The target is a KOW domain-containing protein from a Poribacteria bacterium.

Target sequence: MTEQSRLSIGDEVLIITGADDENTGVLVGSNEDTVNERMLYTVKIENRLWVGPANRVFSTGTTAEDARELLREYEAKQSDELLVQQAQREEEERRLTEAEDVEEAEPTEE

Starting nanobody (both chains are numbered sequentially): QVQLVESGGGLVQAGDSLRLSCAASGRGFSDYSMGWFRQALGKEREFVAVIIARIPLTYYTDSVKGRFTISRDNAKNTVYLQMNSLKPEDTAVYYCARSRSSDEIRVGPESEYAYWGQGTQVTVSS

In silico complex, binder last:
């Protein structure tokens, strides 16, 4: 039984800080990052604070190895979504550029 | 590249106020947390304040809480430190710093910051 539990303010949590580091702390706050459409959590680690994405924060029943695997899965899915969005933007820009080229290529008459 | 330039330092009397500014060059200013550190003569550089990217969170070292306020103006690519009720103990070179990561930050450690200004001297006489 290793399913991630619902997290609440005051819970002890495991966080993956950076690529090769993890810490245990207490969840003390959350804020929405509306620009990136994600939640940021604030975690107290000893006498200091960490702020970062919610997908780096796990129940303490989750091992660091499992947390890193889940994080890799989240990051792979997000990367795929960003690549799709970028390809769609590039295609739209290409279509607009093709329209401009047609208009710009009017012949010159004497 | 990112360049940070502090200004606003000077010599003041205890109890006075002073506002430091830090102008940032480069793209993406609003994506990064901005911090202030200070270094008194003969001491290690210490954390003063941070304003977190994109959300309304700020944090301060205990000795300045209630006296100092960090703020930012993303349109001007500038971060500020308003310092009120200054004490001789606040005498230091103050450094502006920009976080290494746009995603996360641990409050306090210098290693969380990739870019640093040259510093501005603040001297508070009794």
């Amino acid at each position: 039984m290793t399913e991630q539990s619902r997290l609440s303010i005051g819970d002890e949590v495991l966080i993956i800080t950076g690529a090769d580091d993890e810490n245990t702390g207490v969840l003390v706050g959350s804020n929405e990052d509306t620009v990136n459409e994600r939640m940021l959590y604030t975690v107290k680690i000893e006498n200091r604070l960490w702020v970062g994405p919610a997908n780096r924060v796990f129940s303490t029943g989750t091992t660091a190895e499992d947390a890193r695997e889940l994080l890799r899965e989240y990051e792979a899915k997000q990367s795929d979504e960003l690549l799709v969005q970028q390809a769609q933007r590039e295609e739209e820009e290409r279509r607009l550029t093709e329209a401009e080229d047609v208009e710009e290529a009017e012949p010159t008459e004497e | 590249q990112v360049q940070l330039v502090e200004s606003g330092g000077g010599l003041v009397q205890a109890g006075d106020s002073l506002r430091l500014s830090c102008a940032a060059s480069g793209r993406g200013f609003s994506d990064y947390s901005m911090g202030w550190f200070r270094q008194a003569l003969g001491k290690e550089r210490e954390f003063v304040a941070v304003i977190i990217a994109r959300i309304p969170l700020t944090y301060y070292t205990d000795s300045v809480k209630g006296r100092f306020t960090i703020s930012r103006d993303n349109a001007k690519n500038t971060v500020y430190l308003q310092m009120n009720s200054l004490k001789p103990e606040d005498t230091a070179v103050y450094y502006c710093a920009r976080s290494r990561s746009s995603d996360e930050i641990r409050v306090g450690p210098e290693s969380e910051y990739a870019y640093w200004g040259q510093g501005t001297q603040v001297t508070v006489s009794s």

All structures and binding outcomes here are computed predictions, and none is a measurement.

## Design 1: Pro56Val

By the model's reckoning, the Pro56Val variant is a weaker binder than the starting nanobody, which remains the reference. Pro56, in CDR2, only grazes target Asn31, and valine makes no lasting contact. Binder Tyr59 gains a hydrogen bond to target Thr42 and a contact with Val51, so the contacts do not explain the decline. Proline restricts the backbone and may help hold the loop's shape.

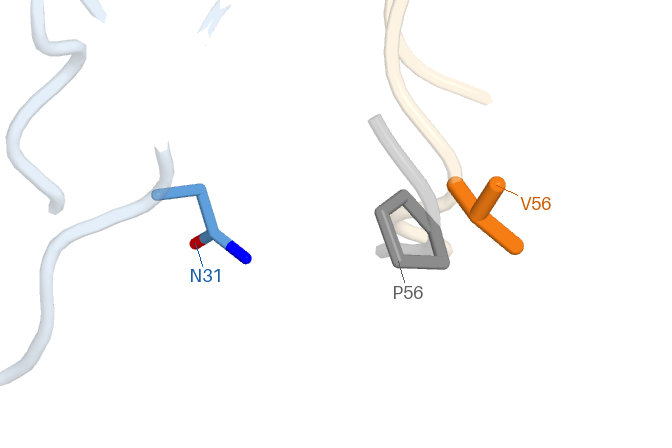
Pro56Val near target Asn31, with the old side chain in gray, the new one in orange and target residues in blue. Only one of the repeated predictions is pictured each time, with dashes for its possible hydrogen bonds; the text goes by what most predictions agree on, which may be fewer bonds.

## Design 2: Ile105Leu

With Ile105Leu, the nanobody may well bind the target less avidly, and the substitution is dropped. Either residue at this CDR3 position forms a backbone-to-backbone hydrogen bond with target Val51, and binder Tyr59 again picks up a hydrogen bond to target Thr42. No lost contact accounts for the result. Isoleucine branches next to the backbone, which may suit an extended segment paired with a target strand.

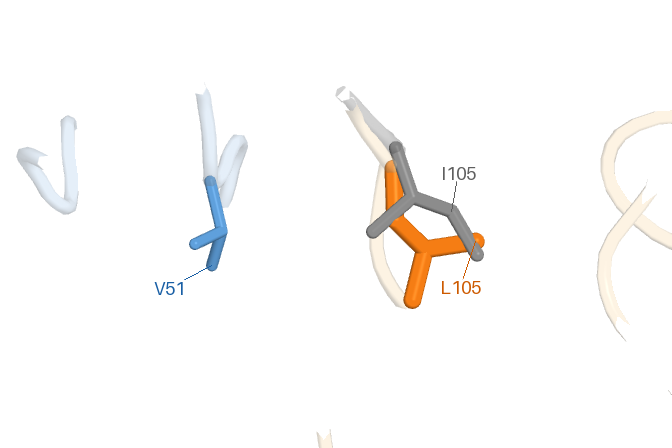
Ile105Leu beside target Val51.

## Design 3: Arg54Asn

Swap in Arg54Asn and the nanobody ends up a stronger predicted binder, making this the new reference. Arg54, in CDR2, lies against target Asp33 and Val35 and forms a salt bridge with Asp33, but it also brings its positive charge close to target Arg38. Neutral asparagine still rests on Asp33 and Val35, with neither the bridge nor the repulsion.

In CDR3, the backbone of Ser102 now hydrogen bonds to target Arg38, and Glu104 settles against target Thr17. Relieving the charge conflict appears to be worth more than the salt bridge.

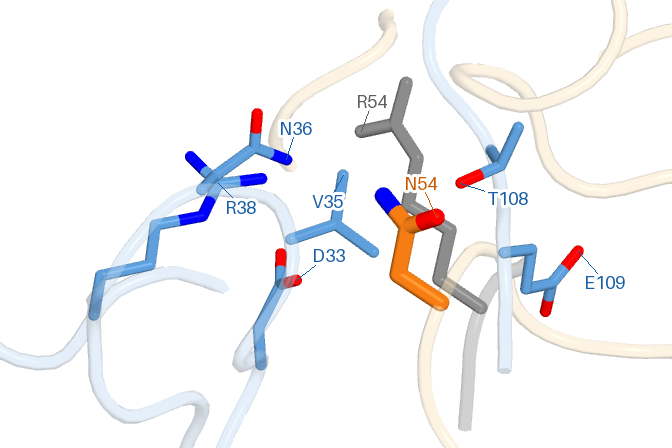
Arg54Asn with target Asp33, Val35, Asn36 and Arg38.

## Design 4: Arg106Phe

The model rates the Arg106Phe variant a stronger binder than the reference, and it takes over that role with Asn54 retained. In the starting complex, CDR3's Arg106 has a hydrogen bond to target Thr17 and a salt bridge with Asp21. Once Asn54 is present, however, it only brushes target Thr17, Asn23, Leu49 and Trp50.

Phenylalanine nestles against target Thr17, Ile45, Arg48 and Trp50. Binder Leu57 also comes to rest on target Val51, and binder Glu104 on target Arg56. The gain plausibly comes from covering a largely nonpolar patch, to which even Arg48 can contribute the hydrocarbon part of its side chain.

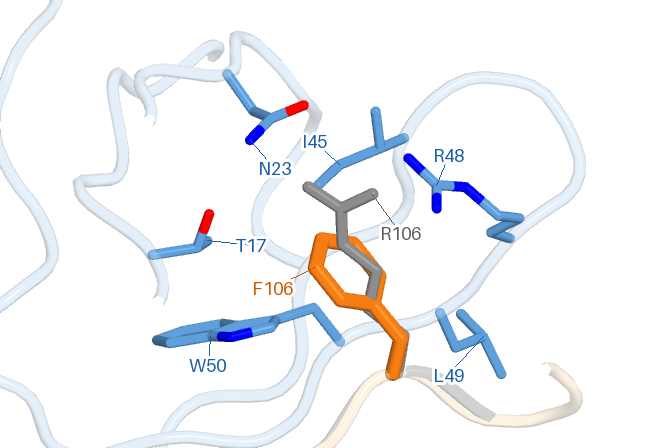
Arg106Phe among target Thr17, Asn23, Ile45, Arg48, Leu49 and Trp50.

## Design 5: Phe106Lys

With Phe106Lys, the nanobody is expected to bind less avidly, so Phe106 stays. Lysine gives up the ring's close fit and merely skims target Leu49 and Trp50. The packing of binder Leu57 against target Val51, and of binder Glu104 against target Arg56, disappears too. Lysine behaves much as arginine does, suggesting that a flexible, positively charged side chain is a poor match for a greasy patch bordered by target Arg48.

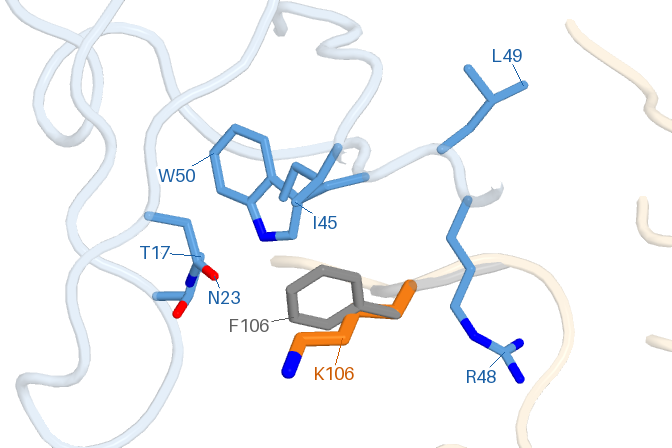
Phe106Lys with target Thr17, Ile45, Arg48, Leu49 and Trp50.

## Design 6: Leu57Ile

Swap in Leu57Ile and predicted binding ends up much like that of the reference, which keeps Leu57. Leucine at this CDR2 position leans on target Val51, whereas isoleucine leans on target Asn31. The two side chains have the same size and nonpolar character, and trading one neighbor for the other seems to cost little.

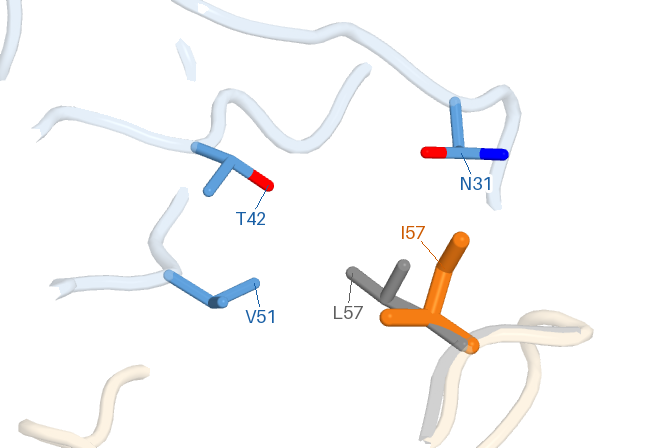
Leu57Ile near target Asn31, Thr42 and Val51.

## Design 7: Phe106Tyr

By the model's reckoning, the Phe106Tyr variant is about as good a binder as the reference, and it is not carried forward. Tyrosine preserves the ring's contacts with target Thr17, Ile45 and Trp50, loses the one with Arg48 and adds a hydrogen bond to Asn23. The site evidently has room for a hydroxyl, but the new bond brings no net benefit, perhaps because it replaces bonds to water.

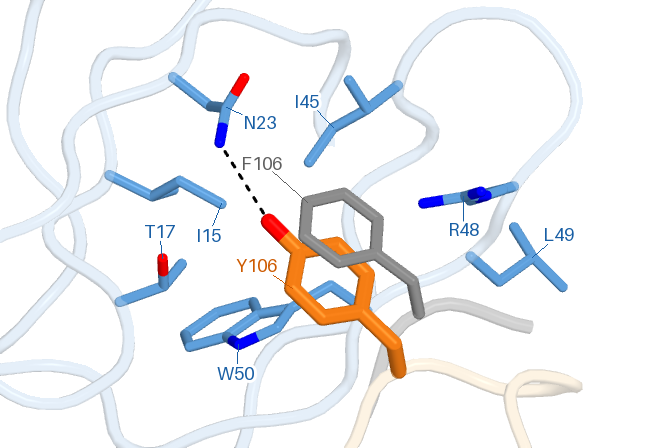
Phe106Tyr with target Thr17, Asn23, Ile45, Arg48 and Trp50.

## Design 8: Glu104Leu

With Glu104Leu, the nanobody is predicted to bind far less avidly, and the reference stands. Glu104, in CDR3, hydrogen bonds to target Trp50 and the backbone of Gly18, forms a salt bridge with Arg56, and fits against Thr17, Trp50 and Arg56. Leucine still touches Trp50 and Arg56 but can make none of the polar bonds. Binder Leu57 also slips off target Val51.

The size of the loss suggests that the carboxylate anchors the loop. Nonpolar bulk does not replace it where the target offers hydrogen bond donors and a positive charge.

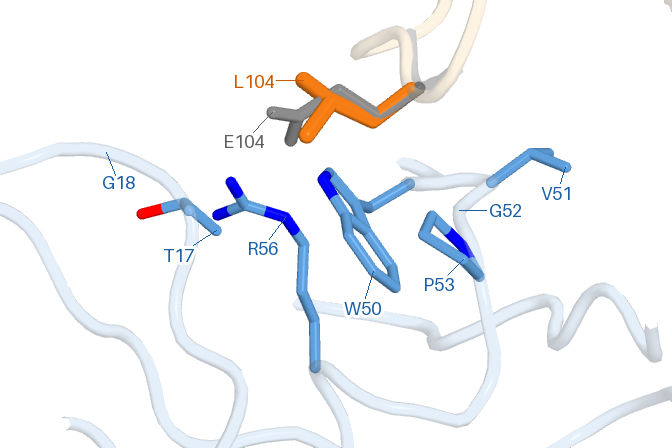
Glu104Leu among target Thr17, Gly18, Trp50 and Arg56.

## Design 9: Phe106Leu

Swap in Phe106Leu and the nanobody ends up binding about like the reference in the model, so phenylalanine is kept. The smaller leucine lies against target Arg48 and Trp50 but no longer against Thr17 or Ile45. Binder Pro109 gains a contact with target Arg48, while binder Leu57 shifts from target Val51 to Asn31. Position 106 therefore seems to need an uncharged, mostly hydrophobic side chain, though not necessarily an aromatic one.

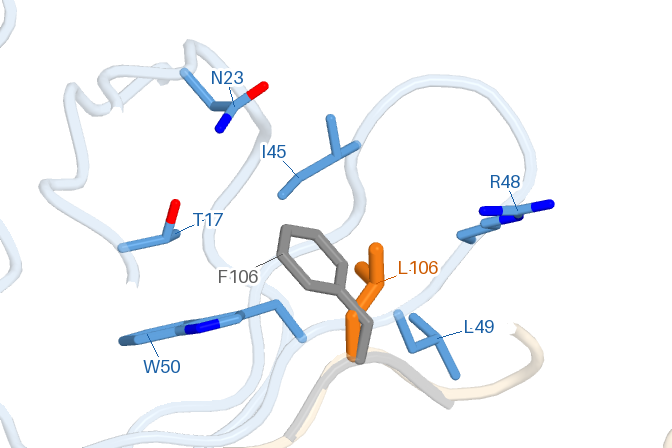
Phe106Leu with target Thr17, Ile45, Arg48 and Trp50.

## Design 10: Ile105Leu with Asn54 and Phe106

The model judges the Ile105Leu variant about as good a binder as the current reference, and Ile105 stays. The backbone hydrogen bond with target Val51 is again intact. The same substitution lowers predicted binding in the starting nanobody, so any preference for isoleucine depends on context. A better seated CDR3 may absorb the change in shape, although the contacts do not show why the outcomes differ.

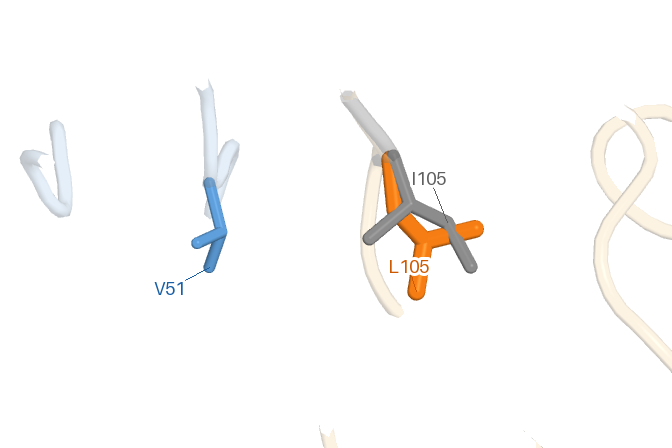
Ile105Leu next to target Val51.

## Design 11: Ser102Gly

With Ser102Gly, the nanobody may well bind the target much as before, and the reference is unchanged. This CDR3 residue hydrogen bonds to target Arg38 through its backbone, which glycine does as well. Binder Phe106 loses its contact with target Arg48 without evident cost. The serine hydroxyl appears dispensable.

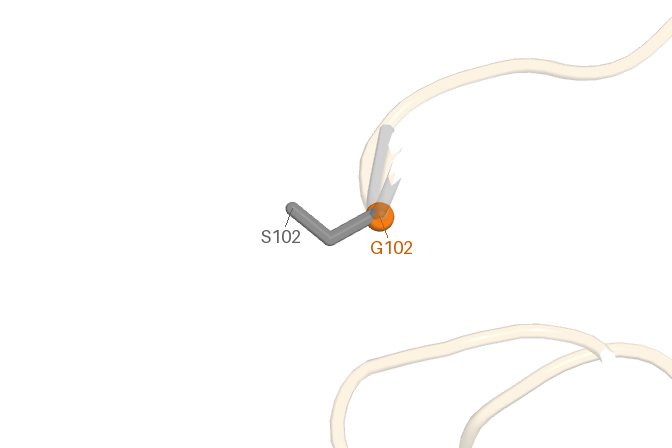
Ser102Gly, with no target residue close enough to be drawn.

## Design 12: Tyr59Arg

Swap in Tyr59Arg and computed binding ends up roughly level with the reference, which retains Tyr59. Both the tyrosine and the arginine at this CDR2 position lie against target Leu49. Arginine's long hydrocarbon stem can probably stand in for the ring, so a positive charge is tolerated here.

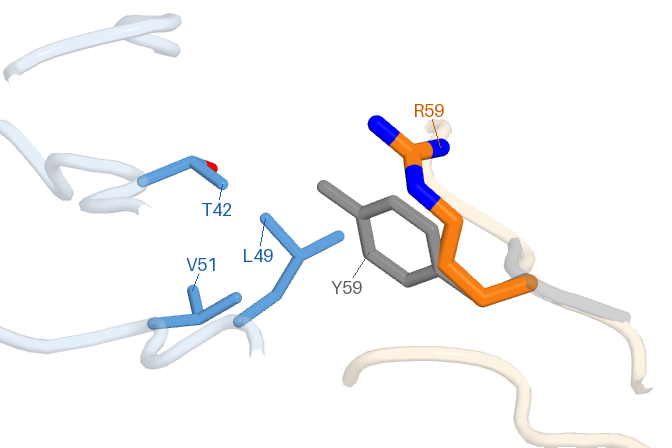
Tyr59Arg near target Thr42, Leu49 and Val51.

## Design 13: Ser102Thr

By the model's reckoning, the Ser102Thr variant binds about as well as the reference, and it is not adopted. Threonine maintains the backbone hydrogen bond to target Arg38, while binder Asn54 loses its contact with target Asp33. Glycine, serine and threonine all perform alike, as expected of a position that works through its main chain.

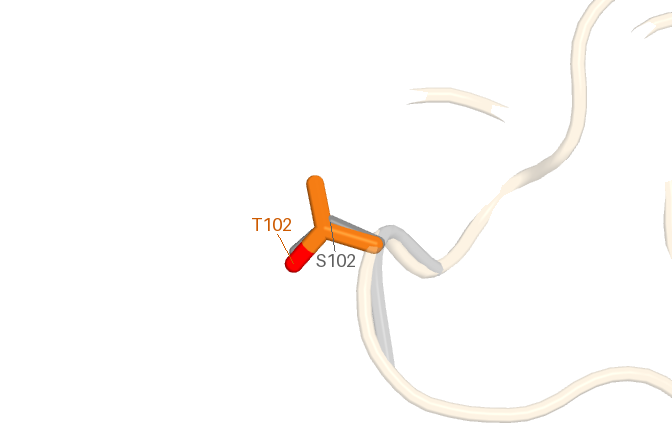
Ser102Thr, with no target residue near enough to show.

## Design 14: Leu57Asn

With Leu57Asn, the nanobody may well hold the target about as firmly as before, so Leu57 remains. Asparagine gives up leucine's contact with target Val51 and hydrogen bonds to target Asn31 instead. Binder Tyr59 now touches Val51, which may compensate. Position 57 has both polar and nonpolar neighbors, and it seems able to use either.

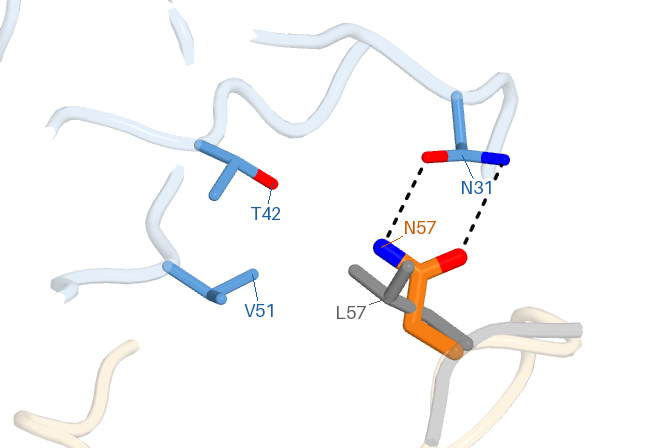
Leu57Asn with target Asn31, Thr42 and Val51.

## Design 15: Glu112Ser

Swap in Glu112Ser and predicted binding ends up essentially unchanged, leaving the reference in place. Neither residue at this CDR3 position makes a persistent contact with the target. Elsewhere, binder Tyr59 gains a hydrogen bond to target Thr42 and binder Asn54 loses touch with target Asp33. Unlike Glu104, this glutamate has no steady partner across the interface, which probably explains why it can go.

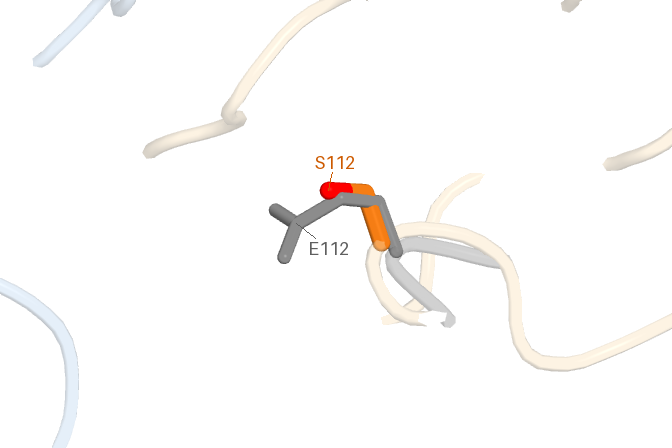
Glu112Ser, with no target residue within drawing range.

## Design 16: Ile105Trp

By the model's reckoning, the Ile105Trp variant is a far weaker binder than the reference, and it is discarded. The backbone hydrogen bond with target Val51 survives, but the large indole adds no stable packing. Binder Leu57 loses its contact with target Val51, and binder Tyr59 gains a hydrogen bond to target Thr42. These small shifts do not explain so large a drop. One possibility is that tryptophan crowds a space that can hold isoleucine or leucine.

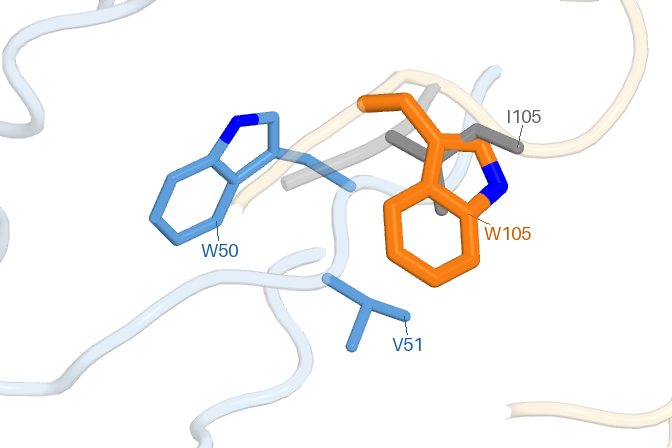
Ile105Trp beside target Trp50 and Val51.

## What the target wants from a binder

The best design overall is design 4, which carries Arg54Asn+Arg106Phe. It is predicted to bind far better than the starting nanobody, with a confidently modelled interface.

Final sequence: QVQLVESGGGLVQAGDSLRLSCAASGRGFSDYSMGWFRQALGKEREFVAVIIANIPLTYYTDSVKGRFTISRDNAKNTVYLQMNSLKPEDTAVYYCARSRSSDEIFVGPESEYAYWGQGTQVTVSS

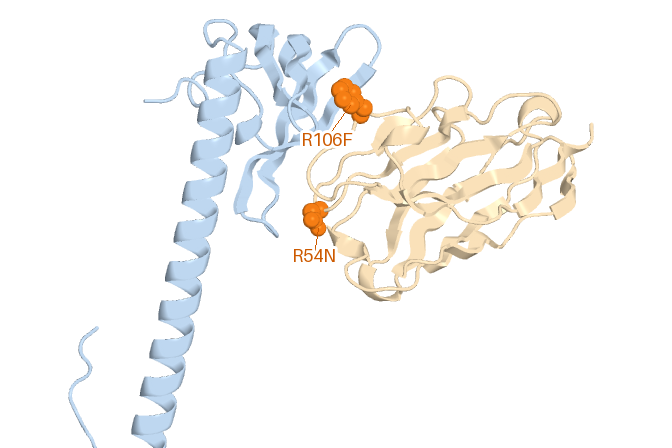
The final complex, with the target in pale blue, the binder in pale orange and the side chains of Arg54Asn+Arg106Phe as orange spheres.

The predictions favor a CDR3 that pairs with the target's strand, through backbone hydrogen bonds from binder Ile105 to target Val51 and from binder Val107 to target Leu49. Along that segment they favor glutamate at 104, facing target Gly18, Trp50 and Arg56, and a medium aliphatic residue at 105, with isoleucine the safer choice. At 106, phenylalanine, tyrosine or leucine suits the patch around target Trp50. Binder Asp103 forms a salt bridge with target Arg38, though it and Val107 are untested by substitution.

In CDR2, the predictions favor neutral asparagine over arginine at 54, and keeping Pro56. The untested Ile52 rests on target Val51, and Ile55, also untested, on target Asn31, Asp33 and Leu40. Binder positions 57, 59, 102 and 112 accept the substitutions tried without improving.

The changes the predictions disfavor most are a nonpolar replacement for Glu104 and a bulky ring at 105. They also argue against positive charge at 54 and 106, where target Arg38 and Arg48, respectively, lie close by.